# A helical minibinder against a pyridoxamine 5'-phosphate oxidase

The target is a pyridoxamine 5'-phosphate oxidase from the bacterial family Selenomonadaceae, or possibly one domain of that protein. The binding site lies where a short helix and its neighboring loops meet a set of strands.

Target sequence: MNYEQAAAFWTEKDKNTVKMPTDELRTAIEDFIKARNTCALAVADGDFIRCTPLTYKYRAGKFVIFSEGGLKFRALKENKHIALAIYDEYKGPGSAKSLQVTGIAAVIGADDPDYAAQLDSLDINAAHMQKLHLTLILITPTTLEYLDAALRDKSYSPRQCLKTS

The starting design is a 68-residue minibinder with two helices: SEDDDKRYAELIIMKYRYVMDMIAEEGKENGESPKEVEKKARKAEKKYGKIFMDHLKEVLEREEAASS

A model of the two together, with the target as the first chain:
Amino acid sequence: MNYEQAAAFWTEKDKNTVKMPTDELRTAIEDFIKARNTCALAVADGDFIRCTPLTYKYRAGKFVIFSEGGLKFRALKENKHIALAIYDEYKGPGSAKSLQVTGIAAVIGADDPDYAAQLDSLDINAAHMQKLHLTLILITPTTLEYLDAALRDKSYSPRQCLKTS
Amino acid sequence: SEDDDKRYAELIIMKYRYVMDMIAEEGKENGESPKEVEKKARKAEKKYGKIFMDHLKEVLEREEAASS
Repeated sequence: MNYEQAAAFWTEKDKNTVKMPTDELRTAIEDFIKARNTCALAVADGDFIRCTPLTYKYRAGKFVIFSEGGLKFRALKENKHIALAIYDEYKGPGSAKSLQVTGIAAVIGADDPDYAAQLDSLDINAAHMQKLHLTLILITPTTLEYLDAALRDKSYSPRQCLKTS
Repeated sequence: SEDDDKRYAELIIMKYRYVMDMIAEEGKENGESPKEVEKKARKAEKKYGKIFMDHLKEVLEREEAASS
């Protein structure tokens, strides 16, 4: 490898590792989350794994999911660590856009004494949710890994990482 | 807000569909007669229909008050 080839290699490598400023990245991630409403929630307890498509709201830096039941709660009873994915339909090279979230779930049943207070803190009508008797899954992100192929056009790495703890 | 009102309407429908599915599944598992299953289904329909209609009424009343 001659000097010119070495310089080109490091220049290209630097483009692929260039980080967005943290505030700019946070804004991009929040815009991505708020423009969408569906995720795949991954939960696990040892070999017992569930990946469930769910709808969400995003409030106060958290994912808010209401659910009636299902096998995901068997895993969540034992393990509060979760992964969550939000992604666009793949339309070929240069179209990739997705978010991978690592976080901690709080599972708050409708009979939990904290249910109404938690909903009030999220500006969600507690009386409405109590009538429906839906379980609240509240996800606090710890790591957000954002993929956006268009970031190369701004000389950023298409893969960005935001840690929130 | 309008988004919150839409979300609550969606959750009412989701809960209703879930309850109807569970009535059918439990009726099959327990060997219930079609008449017993239908009675439960009508009760659920009345309950969630009222919740939904009360919600629509509340939304319309707020919109009317805001326009006066």

On the target, the helix contributes His128, Met129 and Leu132, the strands contribute Lys57, Arg59 and Phe66, and the loops add Glu68, Ile124, His133 and Leu134. The binder initially lays its first helix across this surface, with residues from Asp4 to Tyr18 making contact, while Tyr48 reaches in from the second helix.

Every structure and binding effect described here is a computer prediction, with no measurement behind it. Each variant is compared with the parent sequence, meaning the best design up to that point, and mutations are always in the binder.

## The first helix and the target's Leu132

The first variant combines Lys15 to Thr with Tyr18 to Lys, and computed binding goes down sharply. In the parent sequence, Lys15 lies against the target's Leu132 and hydrogen bonds to its backbone, while Tyr18 rests on the target's Glu68. The variant has no reliable docked position, so its new contacts are unknown. Threonine is probably too short to do the lysine's job, although either mutation could be responsible. Both are dropped.

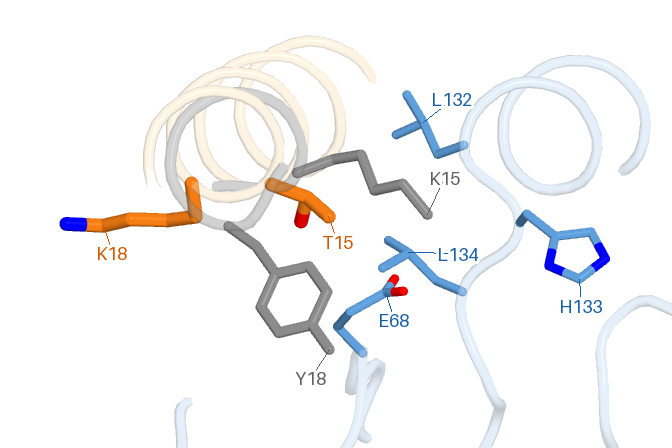
Lys15 to Thr and Tyr18 to Lys, overlaid on the parent's pose, with old side chains in gray, new ones in orange and the target's Glu68, Leu132, His133 and Leu134 in blue. These views use one predicted model apiece and draw its polar contacts as dashes; a bond that most other predictions lack is treated as absent in the text.

Pairing Tyr8 to Met with Ile12 to Arg also sends computed binding far down. The parent's Tyr8 spans the target's His128, Met129 and Leu132, and Ile12 adds to the cover over Leu132. Again the model cannot place the binder with confidence. Losing a broad ring while bringing a charge up to a greasy patch is a plausible cause, and the parent sequence stays.

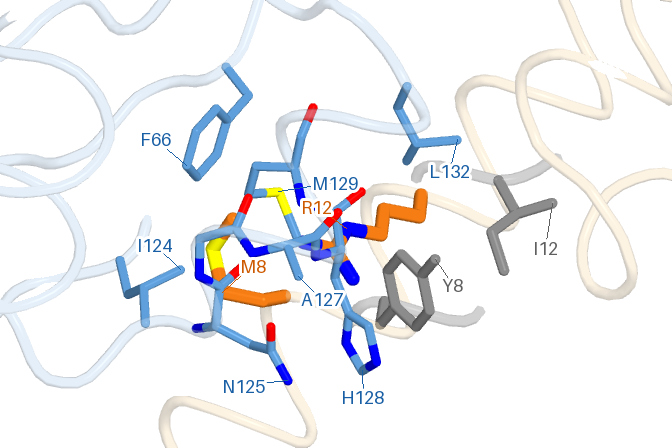
Tyr8 to Met and Ile12 to Arg, overlaid on the parent's pose, near target residues including His128, Met129 and Leu132.

With Asp3 to Asn and Lys15 to Arg, there is a steep fall in computed binding. The parent's Asp3 only grazes the target's Lys57, whereas Lys15 is closely engaged with Leu132. No dependable pose emerges for this variant either. Arginine keeps the positive charge, but its wide, flat tip may fit poorly where lysine's small amino group sits. The lost charge at position 3 could also contribute, and neither mutation is kept.

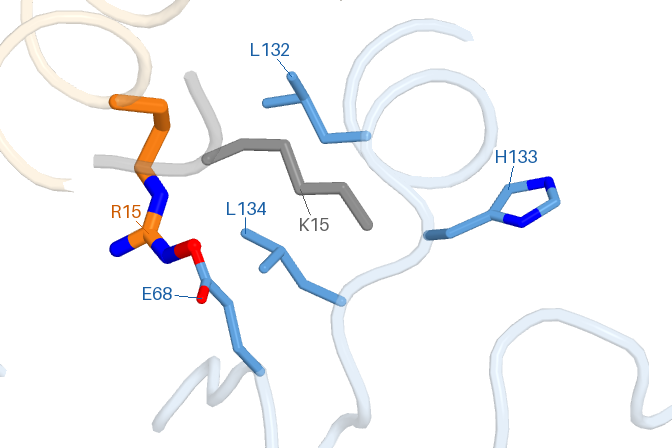
Lys15 to Arg beside the target's Glu68, Leu132, His133 and Leu134.

## Around the target's His128 and Phe66

The next variant carries Ala24 to Val and His55 to Phe, and computed binding goes up. Position 24, in the first helix, has no consistent target contact with either side chain. Position 55 is in the second helix, where histidine just brushes the target's His128 and phenylalanine settles against it.

Nearby, the binder's Tyr8 gains a hydrogen bond to the backbone of His128, Glu58 gains one to the same residue, and Ile51 meets the target's Leu132. A nonpolar ring may seat the second helix more snugly, though a contribution from the valine cannot be excluded. Both mutations enter the parent sequence.

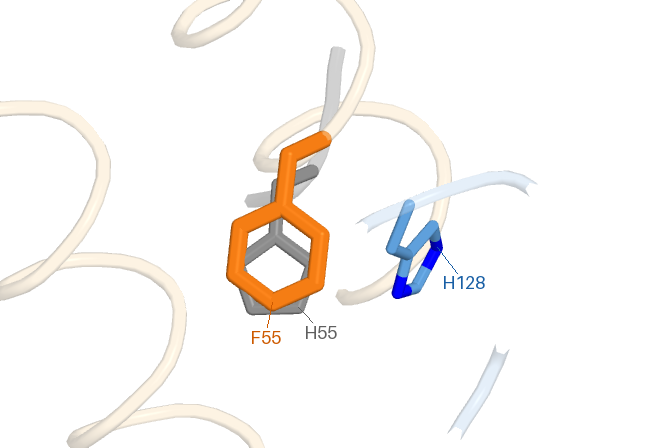
His55 to Phe next to the target's His128.

Arg7 to Trp, together with Met22 to Arg, drives computed binding up by a wide margin. The parent's Arg7 lies against the target's Lys57, putting two positive charges close together. Tryptophan keeps the contact without the repulsion, and its large ring also reaches the target's Phe66 and Ile124.

This looks like the main benefit, since position 22 makes no lasting contact before or after, but the variant does not separate the two mutations. The binder's Ile51 slips off Leu132 along the way. Trp7 and Arg22 are both carried forward.

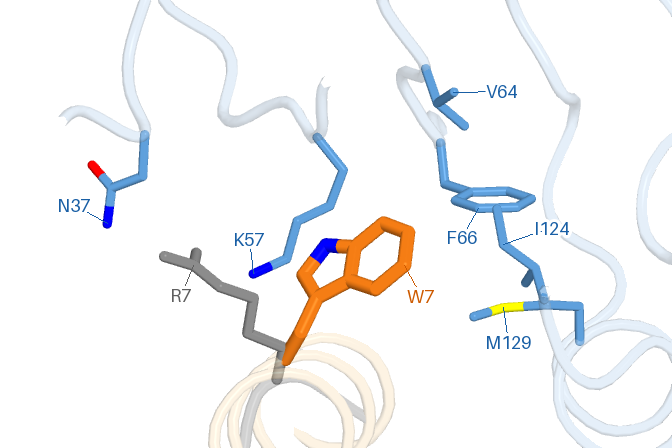
Arg7 to Trp among target residues including Lys57, Phe66 and Ile124.

Lys28 to Glu leaves computed binding essentially level. Neither side chain holds a contact with the target from this spot late in the first helix, which probably explains why reversing the charge matters so little. The parent keeps its lysine.

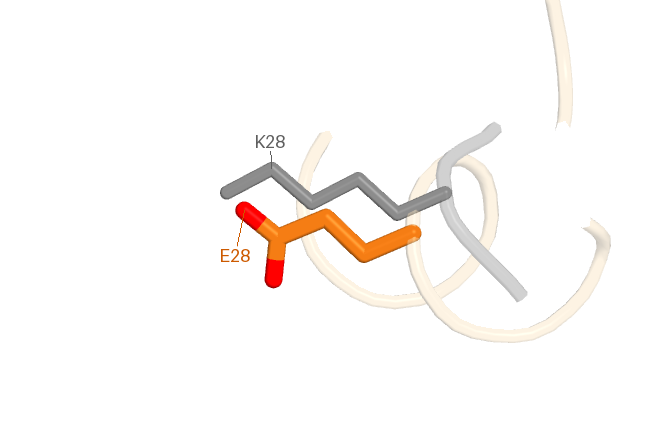
Lys28 to Glu, with no target residue close enough to show.

## The middle of the site and the second helix

When Leu11 to Met is combined with Lys15 to Arg, computed binding goes down heavily. The parent's Leu11 touches the target's Phe66, Met129 and Leu134 at once, and methionine retains only Leu134. Lys15, which in this parent also forms a salt bridge to the target's Glu68 and touches Leu134, loses both interactions on becoming arginine. Its packing and backbone hydrogen bond at Leu132 survive.

Both swaps look conservative, yet each sheds contacts, suggesting that shape matters here as well as hydrophobicity and charge. The variant is set aside.

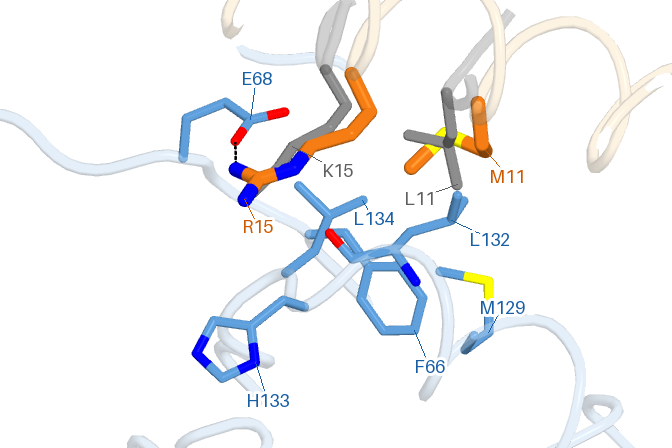
Leu11 to Met and Lys15 to Arg, with the target's Phe66, Glu68, Met129, Leu132, His133 and Leu134.

Phe55 to Glu, made on its own, brings computed binding down a long way. The phenylalanine ring rests on the target's His128, while glutamate hardly reaches it. Histidine at this position also made only a faint contact, so the likeliest reading is that this part of the target prefers a nonpolar face to a polar partner. Phe55 stays.

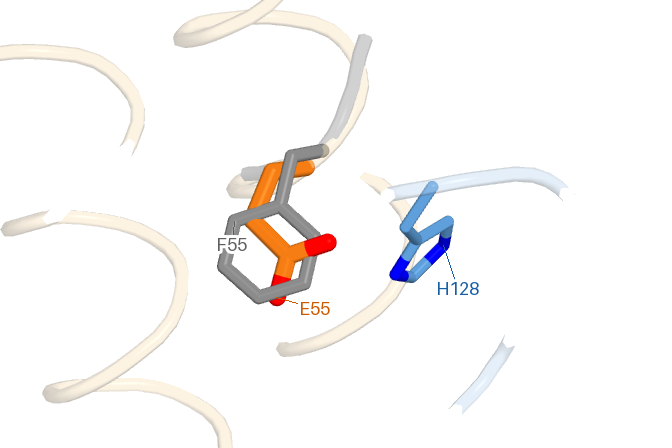
Phe55 to Glu beside the target's His128.

For Lys35 to Glu, computed binding is about the same. This second-helix position has no regular contact with the target in either form. The binder's Met14 does pick up a contact with the target's Glu68, but to no clear benefit, and the mutation is not adopted.

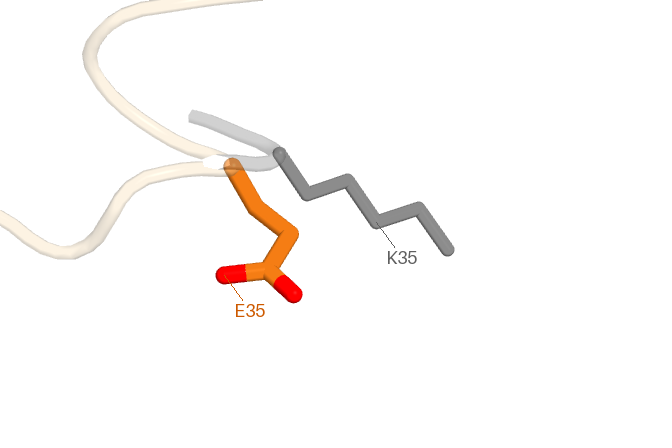
Lys35 to Glu, with no part of the target near enough to be drawn.

A variant with Leu11 to Arg and Tyr18 to Arg takes computed binding down. Arg11 gives up the leucine's contacts with the target's Phe66, Met129 and Leu134, and merely skims the target's Thr55 and Leu132. Arg18 lies on the target's Glu68 much as tyrosine does.

The disturbance spreads along the binder: Trp7 loses the target's Ile124 and Met14 loses Leu134, although Asp4 gains a salt bridge to Lys57. A charge in the hydrophobic center seems the more likely cause of the decline. The parent sequence is retained.

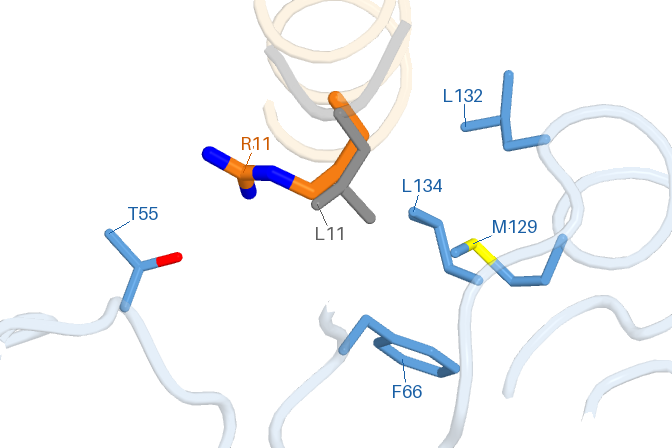
Leu11 to Arg near the target's Thr55, Phe66, Met129, Leu132 and Leu134.

Computed binding goes far down when Leu11 to Phe is paired with Tyr48 to Glu. In the parent, Leu11 occupies the middle of the site, and Tyr48 by now only brushes the target's Leu132. The variant yields no trustworthy pose. Phenylalanine may be too bulky for the space, or glutamate may be unwelcome near Leu132, and both are discarded. All three replacements for Leu11 have fared poorly, though each came with a second mutation.

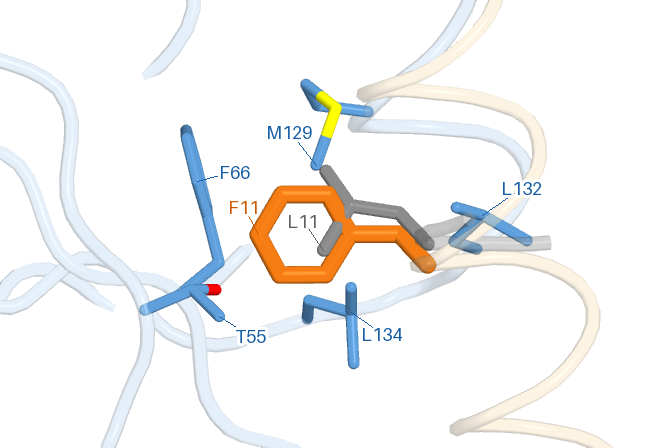
Leu11 to Phe with the target's Thr55, Phe66, Met129, Leu132 and Leu134.

## The rim of the interface and the positions beyond it

Tyr18 to Ala moves computed binding up. Alanine still touches the target's Glu68 despite losing the whole ring, and the binder's Ile51 regains its contact with the target's Leu132. The contacts do not fully explain the gain. Perhaps a small side chain lets the binder settle closer, and alanine also suits a helix well. Lysine and arginine were tried here only alongside other mutations, so they are a weak test of that idea. Ala18 joins the parent sequence.

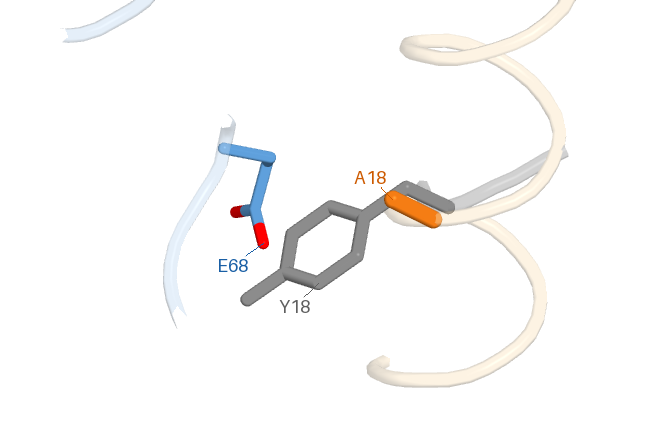
Tyr18 to Ala next to the target's Glu68.

Changing Ser68 to Gln has no appreciable effect on computed binding. This is the binder's last residue, in a loop, and neither side chain stays in touch with the target. Serine remains.

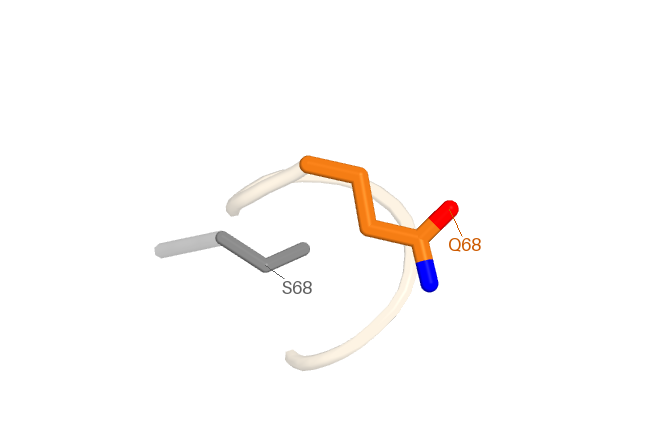
Ser68 to Gln, too far from the target for any of its residues to appear.

With Met14 to Phe, computed binding holds roughly steady. Methionine lies against the target's Leu134, and phenylalanine keeps that contact while adding one to Glu68. The position appears to have room for either hydrophobic residue, but a ring beside a charged side chain evidently adds little. The parent keeps Met14.

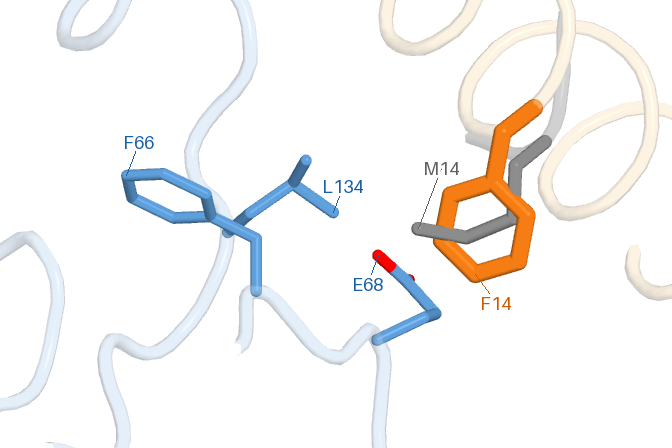
Met14 to Phe with the target's Phe66, Glu68 and Leu134.

Trp7 to Glu makes computed binding go down steeply. Glutamate forms a salt bridge with the target's Lys57 but abandons the tryptophan's packing against Phe66 and Ile124. The binder's Asp3 also loses its own salt bridge to Lys57, so one charge pair simply replaces another.

This single mutation sheds light on the earlier gain with tryptophan. Glutamate also avoids arginine's repulsion, so covering the hydrophobic surface is probably much of what makes the ring valuable. Trp7 is kept.

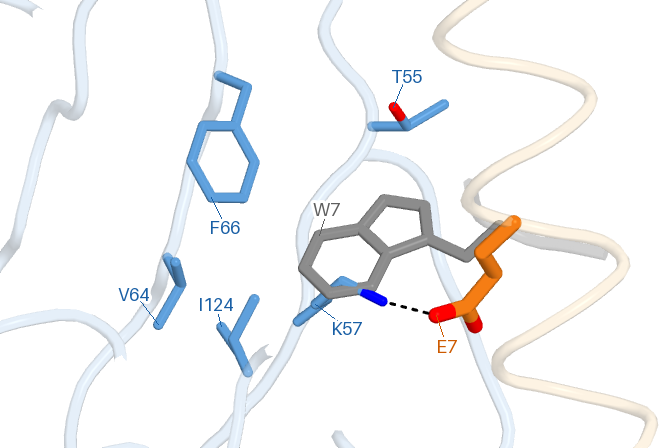
Trp7 to Glu among the target's Thr55, Lys57, Val64, Phe66 and Ile124.

Glu36 to Val plus Glu38 to Arg produces little change in computed binding. Both positions lie in the second helix and make no sustained target contact before or after. The binder's Ile51 again drifts off the target's Leu132 at no clear cost, which suggests that this contact is a minor one. Neither mutation is taken up.

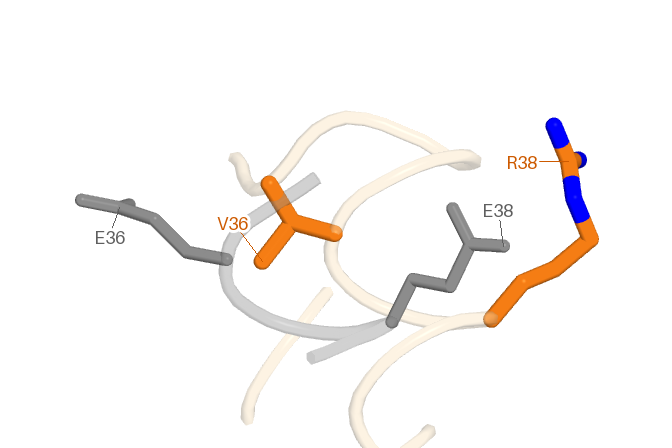
Glu36 to Val and Glu38 to Arg, with no target residues in range to draw.

## What this target asks of a binder

The best design overall is the one produced by Tyr18 to Ala, and it also carries Trp7, Arg22, Val24 and Phe55. Its computed binding is far above that of the starting design, and its interface is predicted with confidence.

Final sequence: SEDDDKWYAELIIMKYRAVMDRIVEEGKENGESPKEVEKKARKAEKKYGKIFMDFLKEVLEREEAASS

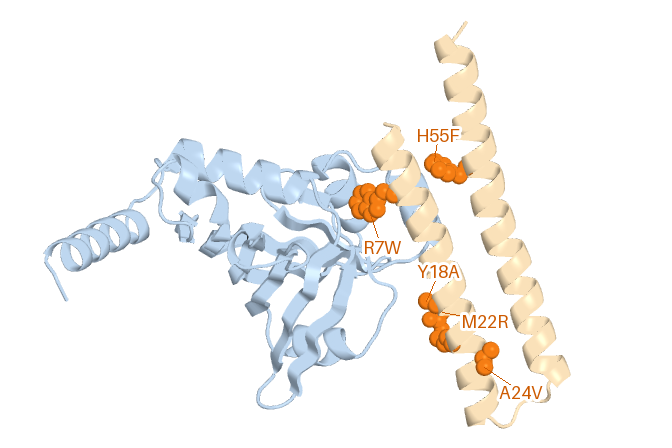
The whole final complex, with the target in pale blue, the binder in pale orange and the side chains that differ from the start as orange spheres.

The predictions favor a hydrophobic stripe along the binder's first helix. Position 7 does best with a large aromatic that covers the target's Lys57, Phe66 and Ile124, and Leu11 fits among Phe66, Met129 and Leu134. Tyr8 and Ile12 cover the target's helix around Leu132, while position 14 accepts methionine or phenylalanine against Leu134. From the second helix, a nonpolar ring at position 55 is favored against the target's His128.

Polar contacts frame that stripe in the final model. The binder's Lys15 hydrogen bonds to the backbone of the target's Leu132 and His133, and Tyr8 and Glu58 hydrogen bond to His128. At one end, the binder's Asp3 and Asp4 pair with the target's Lys57 and Arg59. At the other, Arg22 now forms a salt bridge to the target's Glu68, beside the small Ala18.

The predictions argue against trading the rings at positions 7 and 55 for charge, even when a salt bridge is available. They also discourage replacing Tyr8, Leu11, Ile12 or Lys15, though that evidence comes from paired mutations. The changes tried away from the interface, at binder positions 28, 35, 36, 38 and 68, leave computed binding about where it was.